Engineer: The target is a mobilization protein from Eubacteriales, possibly one domain of it: MRSKTLGINVRVTPEEKEKLLKNADYCALSLSEYLRRLGLEMNVEATVREKDYRLFRQLKQLRAAIPQLEKDEIIRCIDAILKELR

The starting minibinder is: SDEAAAELLIKLEDKLAELQTQLANSTNKSIRITIAIQINFVKIMLVFHDQAVTGSVGDPDKNRRLDELFDQTEELFEELENQ

Analyst: All structures and effects on binding here are computed, not measured.

Engineer: The first mutant is Ser30Phe+Asp67Leu. Binder Ser30 rests against target Glu45 and Ala46, hydrogen-bonding to the Ala46 backbone, while binder Asp67 forms a salt bridge with target Arg63. What happens?

Analyst: It ties in silico with the starting design, which stays our reference. Phe30 meets target Cys27, and Leu67 only grazes Arg63. New packing may offset the lost polar bonds.

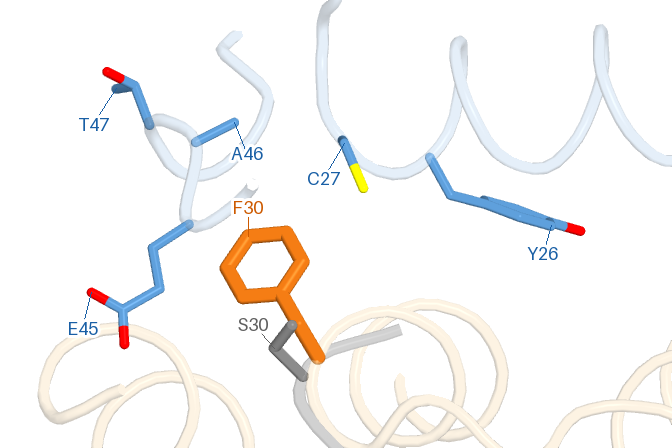
Ser30Phe near target Cys27, Glu45 and Ala46, with the old side chain gray, the new one orange and target residues blue. The close-ups each come from a single predicted structure, whose polar contacts are dashed; the discussion ignores those that don't recur across predictions.

Engineer: What about Asn25Arg+Asn63Arg? These binder asparagines make backbone hydrogen bonds with target Lys19 and Arg63, respectively.

Analyst: The modelled interaction is unchanged. Both bonds survive, as backbone bonds can with different side chains. Binder Arg25 adds a salt bridge to target Glu15, without evident benefit.

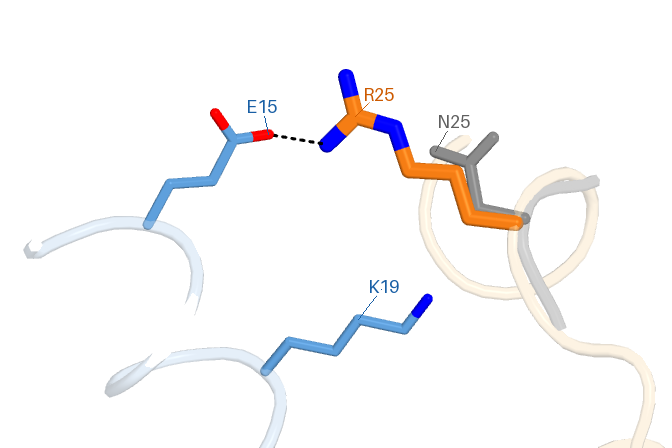
Asn25Arg with target Glu15 and Lys19.

Engineer: And Asp2Gln+Val57Thr? Binder Asp2 pairs with target Lys71, and Val57, in a binder loop, touches target Ile66.

Analyst: Performance in silico stays level. Gln2 has no stable partner, while the similarly shaped Thr57 keeps the Ile66 contact. The salt bridge at the binder's tip seems dispensable.

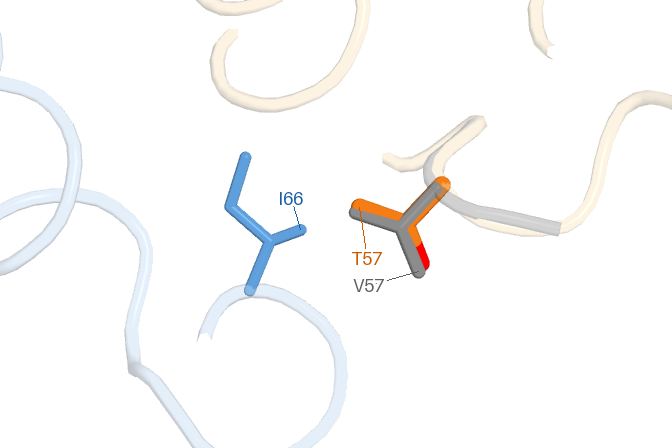
Val57Thr with target Ile66.

Engineer: In the binder's third helix, Glu81 touches target Val48 and hydrogen-bonds to Tyr53. How does Glu81Gln fare?

Analyst: About the same in silico. Gln81 loses the Val48 contact but keeps the hydrogen bond, which apparently needs no charge.

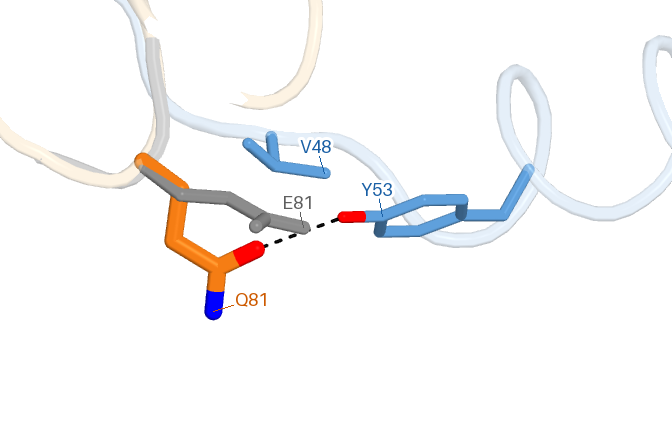
Glu81Gln with target Val48 and Tyr53.

Engineer: Binder Glu18 sits near another negative charge, the target's own Glu18. What does Glu18Trp do?

Analyst: It leaves the modelled interaction much as it was. Trp18 removes the like-charge pairing and lies against target Lys22, but binder Gln22 loses its hydrogen bond to target Tyr26. These effects may cancel.

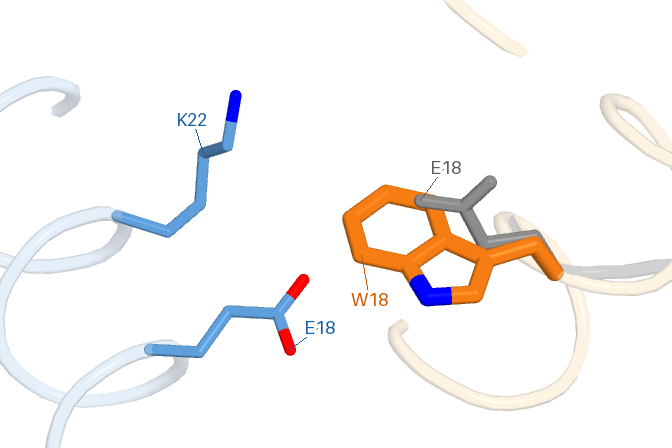
Glu18Trp with target Glu18 and Lys22.

Engineer: In the reference, Gln22 of the binder's first helix makes that bond to target Tyr26. What about Gln22Glu?

Analyst: This mutant outperforms the reference in silico and replaces it. Glu22 keeps the hydrogen bond and adds a salt bridge to target Lys22. The likely advantage is a complementary charge with almost no change in shape.

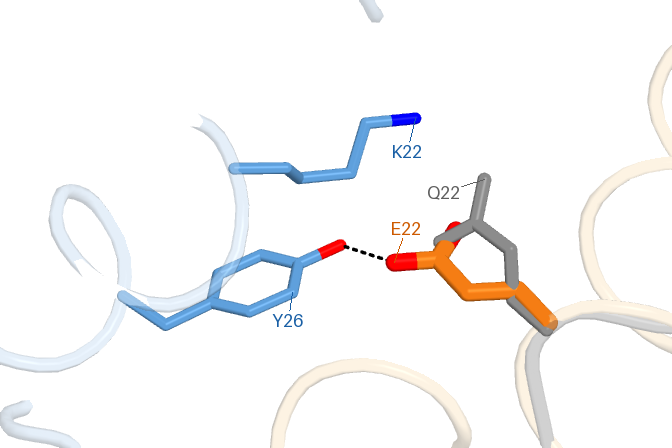
Gln22Glu with target Lys22 and Tyr26.

Engineer: Phe48, in the binder's second helix, nestles among target Leu62, Arg63, Ile66 and Ile78. How does Phe48Tyr compare?

Analyst: The modelled interaction holds steady. Tyr48 keeps those contacts and hydrogen-bonds to the backbone of target Leu59. That bond may only repay the cost of taking a hydroxyl out of water.

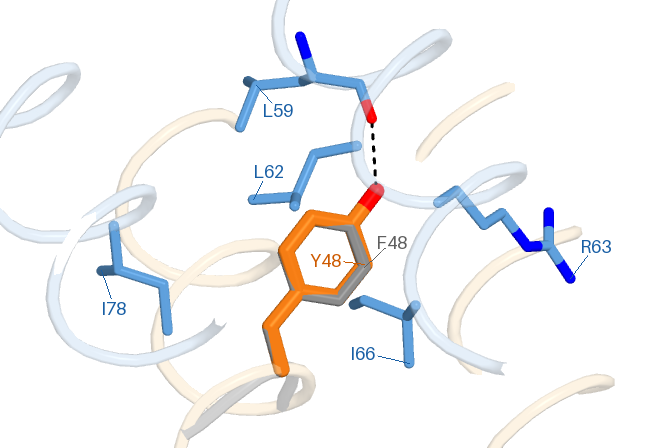
Phe48Tyr with target Leu59, Leu62, Arg63, Ile66 and Ile78.

Engineer: Binder Val57 now touches both Ile66 and Pro67 on the target. And Val57His?

Analyst: It matches the reference in silico. His57 touches the same pair, so this loop position appears to accept varied side chains.

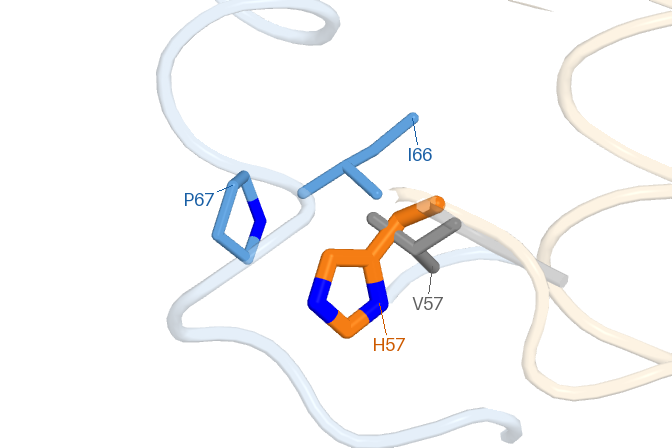
Val57His with target Ile66 and Pro67.

Engineer: Next is Thr34Leu+Ala52Glu. Binder Thr34 lies against target Tyr26, and binder Ala52 against target Ile74.

Analyst: There is no real change in silico. Leu34 also reaches target Ala46 and Arg49, and Glu52 reaches Lys71. However, binder His49, Val57 and Leu80 each lose a contact, perhaps balancing the gains.

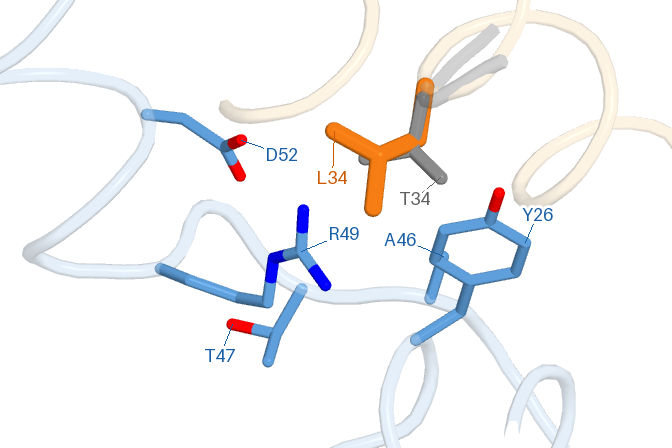
Thr34Leu with target Tyr26, Ala46 and Arg49.

Engineer: What if binder Phe48, against target Leu62, Arg63, Ile66 and Ile78, gets smaller with Phe48Leu?

Analyst: The modelled interaction is comparable. Leu48 no longer reaches Ile78 but retains the rest, suggesting that a hydrophobic side chain suffices without a ring.

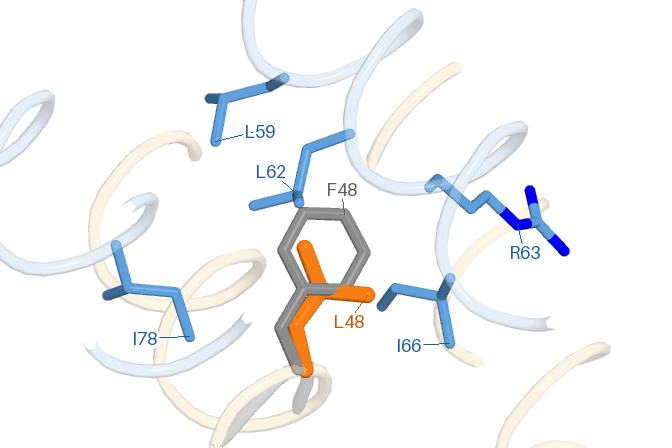
Phe48Leu with target Leu62, Arg63, Ile66 and Ile78.

Engineer: Ile31, early in the binder's second helix, fits against target Asn23, Tyr26 and Cys27. What does Ile31Leu do?

Analyst: It underperforms in silico. Leu31 keeps only Tyr26, and binder Asn25 and Asn28 lose their hydrogen bonds to target Lys19 and Val44. Leucine is the same size but branches farther from the backbone, so this site probably selects for shape.

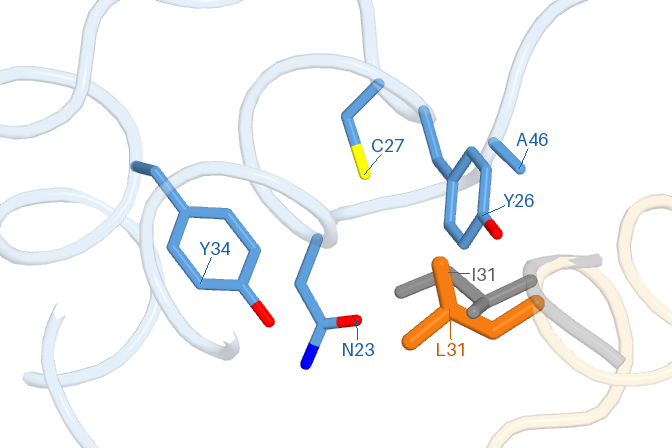
Ile31Leu with target Asn23, Tyr26 and Cys27.

Engineer: Consider Glu13Lys+Lys15Tyr. Binder Glu13 has no lasting target contact, while binder Lys15 lies along target Leu82 and Leu85.

Analyst: The modelled interaction gets stronger, making this the new reference. Tyr15 covers both leucines and adds target Arg86, while Lys13 has no steady partner. Binder Glu18 swaps a salt bridge with target Lys22 for proximity to target Glu18. A ring plausibly suits the leucines better than lysine does, though neither substitution appears alone.

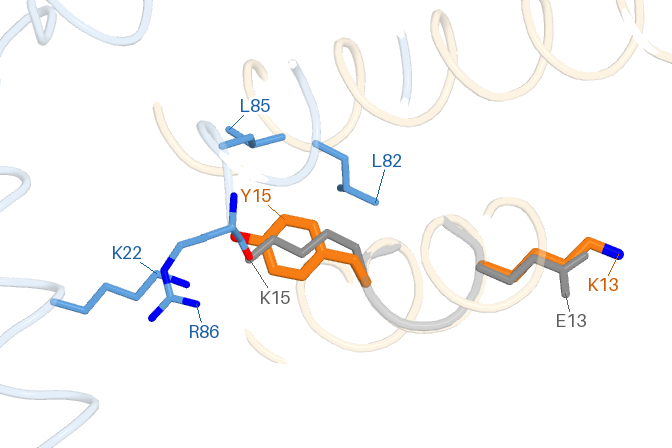
Lys15Tyr and Glu13Lys with target Lys22, Leu82, Leu85 and Arg86.

Engineer: Phe70, in the binder's third helix, spans target Phe56, Leu59, Lys60 and Arg63. How does Phe70Asn fare?

Analyst: It is on a par in silico, although Asn70 touches only Phe56. Binder Phe48 picks up target Leu59, and binder Thr34 hydrogen-bonds to target Asp52, which may compensate.

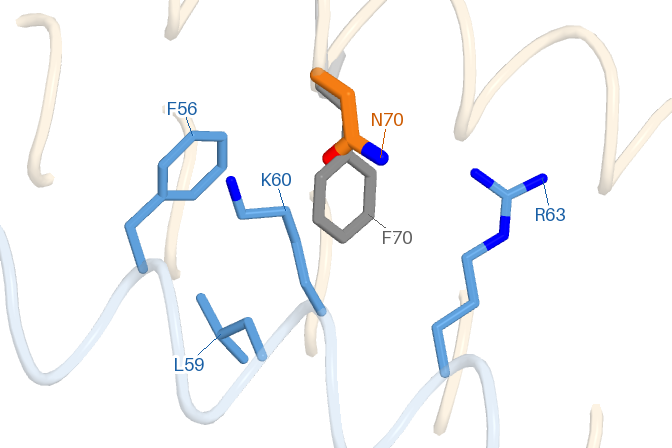
Phe70Asn with target Phe56, Leu59, Lys60 and Arg63.

Engineer: Binder Ala5 touches target Ile75. And Ala5Val?

Analyst: The modelled interaction neither strengthens nor weakens. Val5 keeps that contact, while binder Ser1 and Asp2 lose their bonds to target Asp72 and Lys71. Again, the tip seems to matter little.

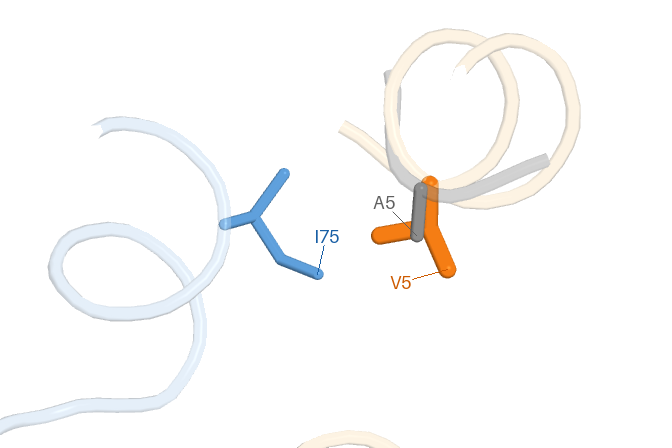
Ala5Val with target Ile75.

Engineer: What about Leu12Phe+Phe77Glu? Binder Leu12 meets target Ile78 and Leu82, and binder Phe77 covers target Val48, Asp52, Tyr53 and Phe56.

Analyst: The pair comes out even in silico. Phe12 keeps both partners, and Glu77 keeps all but Asp52. Glutamate's carbon chain may supply some of the packing, though opposing effects could be hidden.

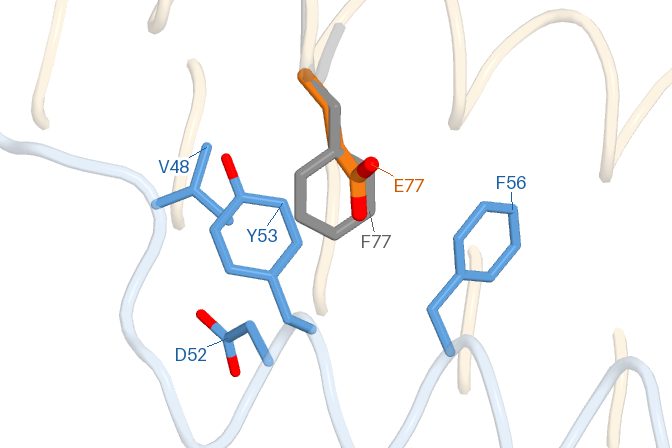
Phe77Glu with target Val48, Asp52, Tyr53 and Phe56.

Engineer: Binder Val53 just brushes target Lys71. What does Val53Glu do?

Analyst: It makes no appreciable difference in silico. Glu53 forms a salt bridge with Lys71, but competition from water may leave that pairing worth little.

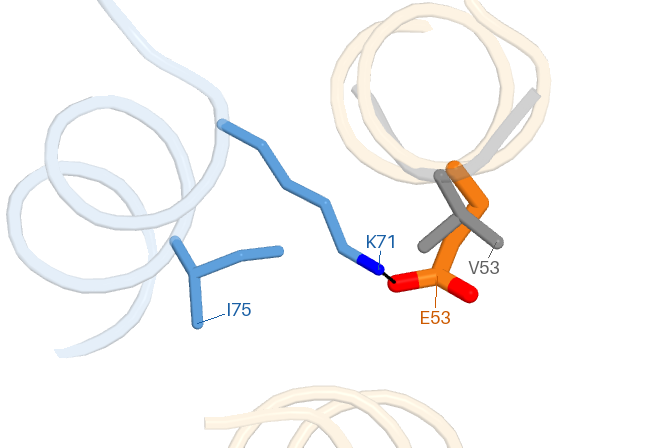
Val53Glu with target Lys71 and Ile75.

Engineer: And Ser30Gln+Val53Asp? Binder Ser30 touches target Glu45 and bonds to the Ala46 backbone, while binder Val53 skims target Lys71.

Analyst: The modelled interaction gets far weaker. Gln30 merely touches Ala46, and Asp53 pairs with Lys71. Binder Asn28 and Gln38 lose their hydrogen bonds to target Val44 and Tyr26. Yet the Ser30Phe mutant loses the same bonds without penalty, so these losses don't explain the drop. Aspartate's poor helix-forming tendency might contribute, but neither substitution is isolated.

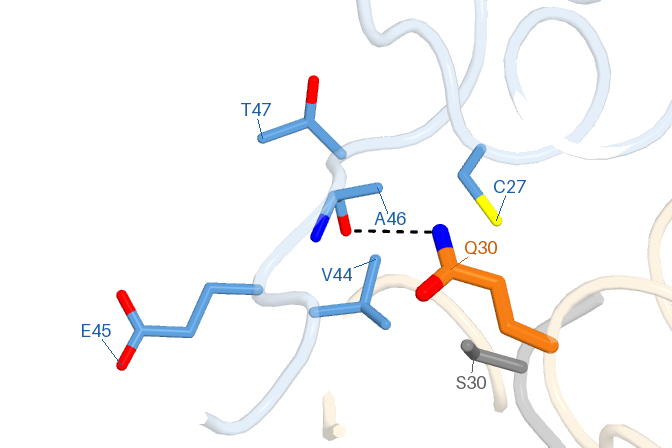
Ser30Gln with target Val44, Glu45 and Ala46.

Engineer: How about Ile31Ser+Ala52Leu? Binder Ile31 contacts target Asn23, Tyr26 and Cys27, and binder Ala52 contacts target Ile74.

Analyst: In silico, this mutant underperforms. Leu52 adds target Lys71 and Ile75, but Ser31 retains only Tyr26, and binder Asn28 again loses its bond to target Val44. The resemblance to Ile31Leu points toward position 31, although Leu52 may share responsibility.

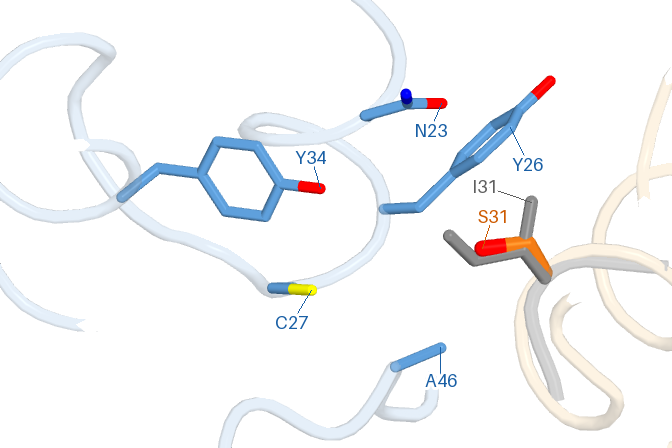
Ile31Ser with target Asn23, Tyr26 and Cys27.

Engineer: Then Leu19Tyr+Asn25Met? Binder Leu19 has no steady target contact, and binder Asn25 now only grazes target Lys19.

Analyst: A weaker modelled interaction results. Tyr19 reaches target Leu85, while Met25 still hardly meets Lys19. Binder Gln38 loses its contacts with target Tyr26 and Leu85 and bonds to Asp52 instead. The new ring may crowd it out, though the substitutions can't be separated.

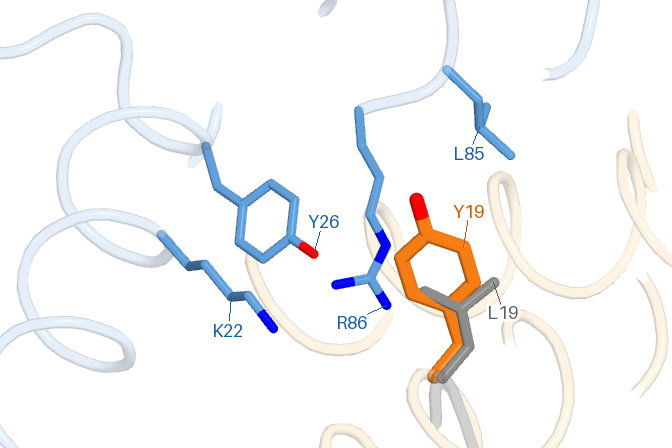
Leu19Tyr with target Tyr26 and Leu85.

Engineer: Which design is best overall?

Analyst: The one carrying Glu13Lys+Lys15Tyr+Gln22Glu, which outperforms the start in silico and has a confidently predicted interface: SDEAAAELLIKLKDYLAELQTELANSTNKSIRITIAIQINFVKIMLVFHDQAVTGSVGDPDKNRRLDELFDQTEELFEELENQ

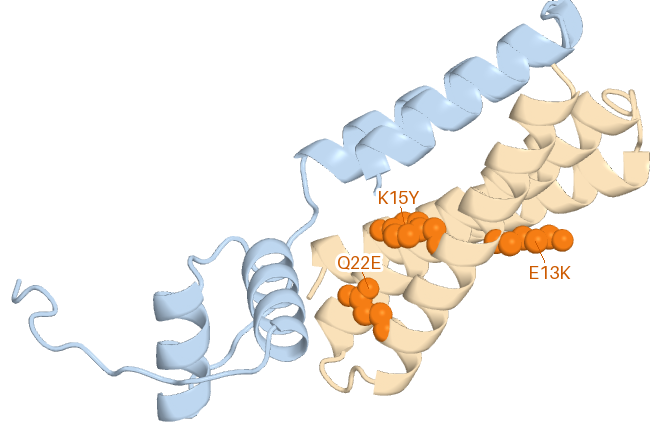
The final complex, with the target pale blue, the binder pale orange and side chains that differ from the start as orange spheres.

Engineer: So what does this target want from a binder?

Analyst: The predictions favor a broad hydrophobic face. Binder Leu8, Leu12, Phe41, Met45 and Phe48 cover the target's stretch of Leu55, Leu59, Leu62, Ile78 and Leu82, with binder Phe70 and Phe77 over target Phe56. Positions 48, 70 and 77 tolerate smaller side chains in the mutants tried, while 8, 41 and 45 are untested.

The clearest preferences lie around target Tyr26: glutamate at binder position 22, reaching both Tyr26 and Lys22, and isoleucine at 31, fitting Asn23, Tyr26 and Cys27. Tyrosine at binder position 15, over target Leu82 and Leu85, is favored in combination with Lys13.

The predictions argue against replacing binder Ile31, and against the pairs Ser30Gln+Val53Asp and Leu19Tyr+Asn25Met. Extra salt bridges to target Glu15 or Lys71 bring no predicted gain.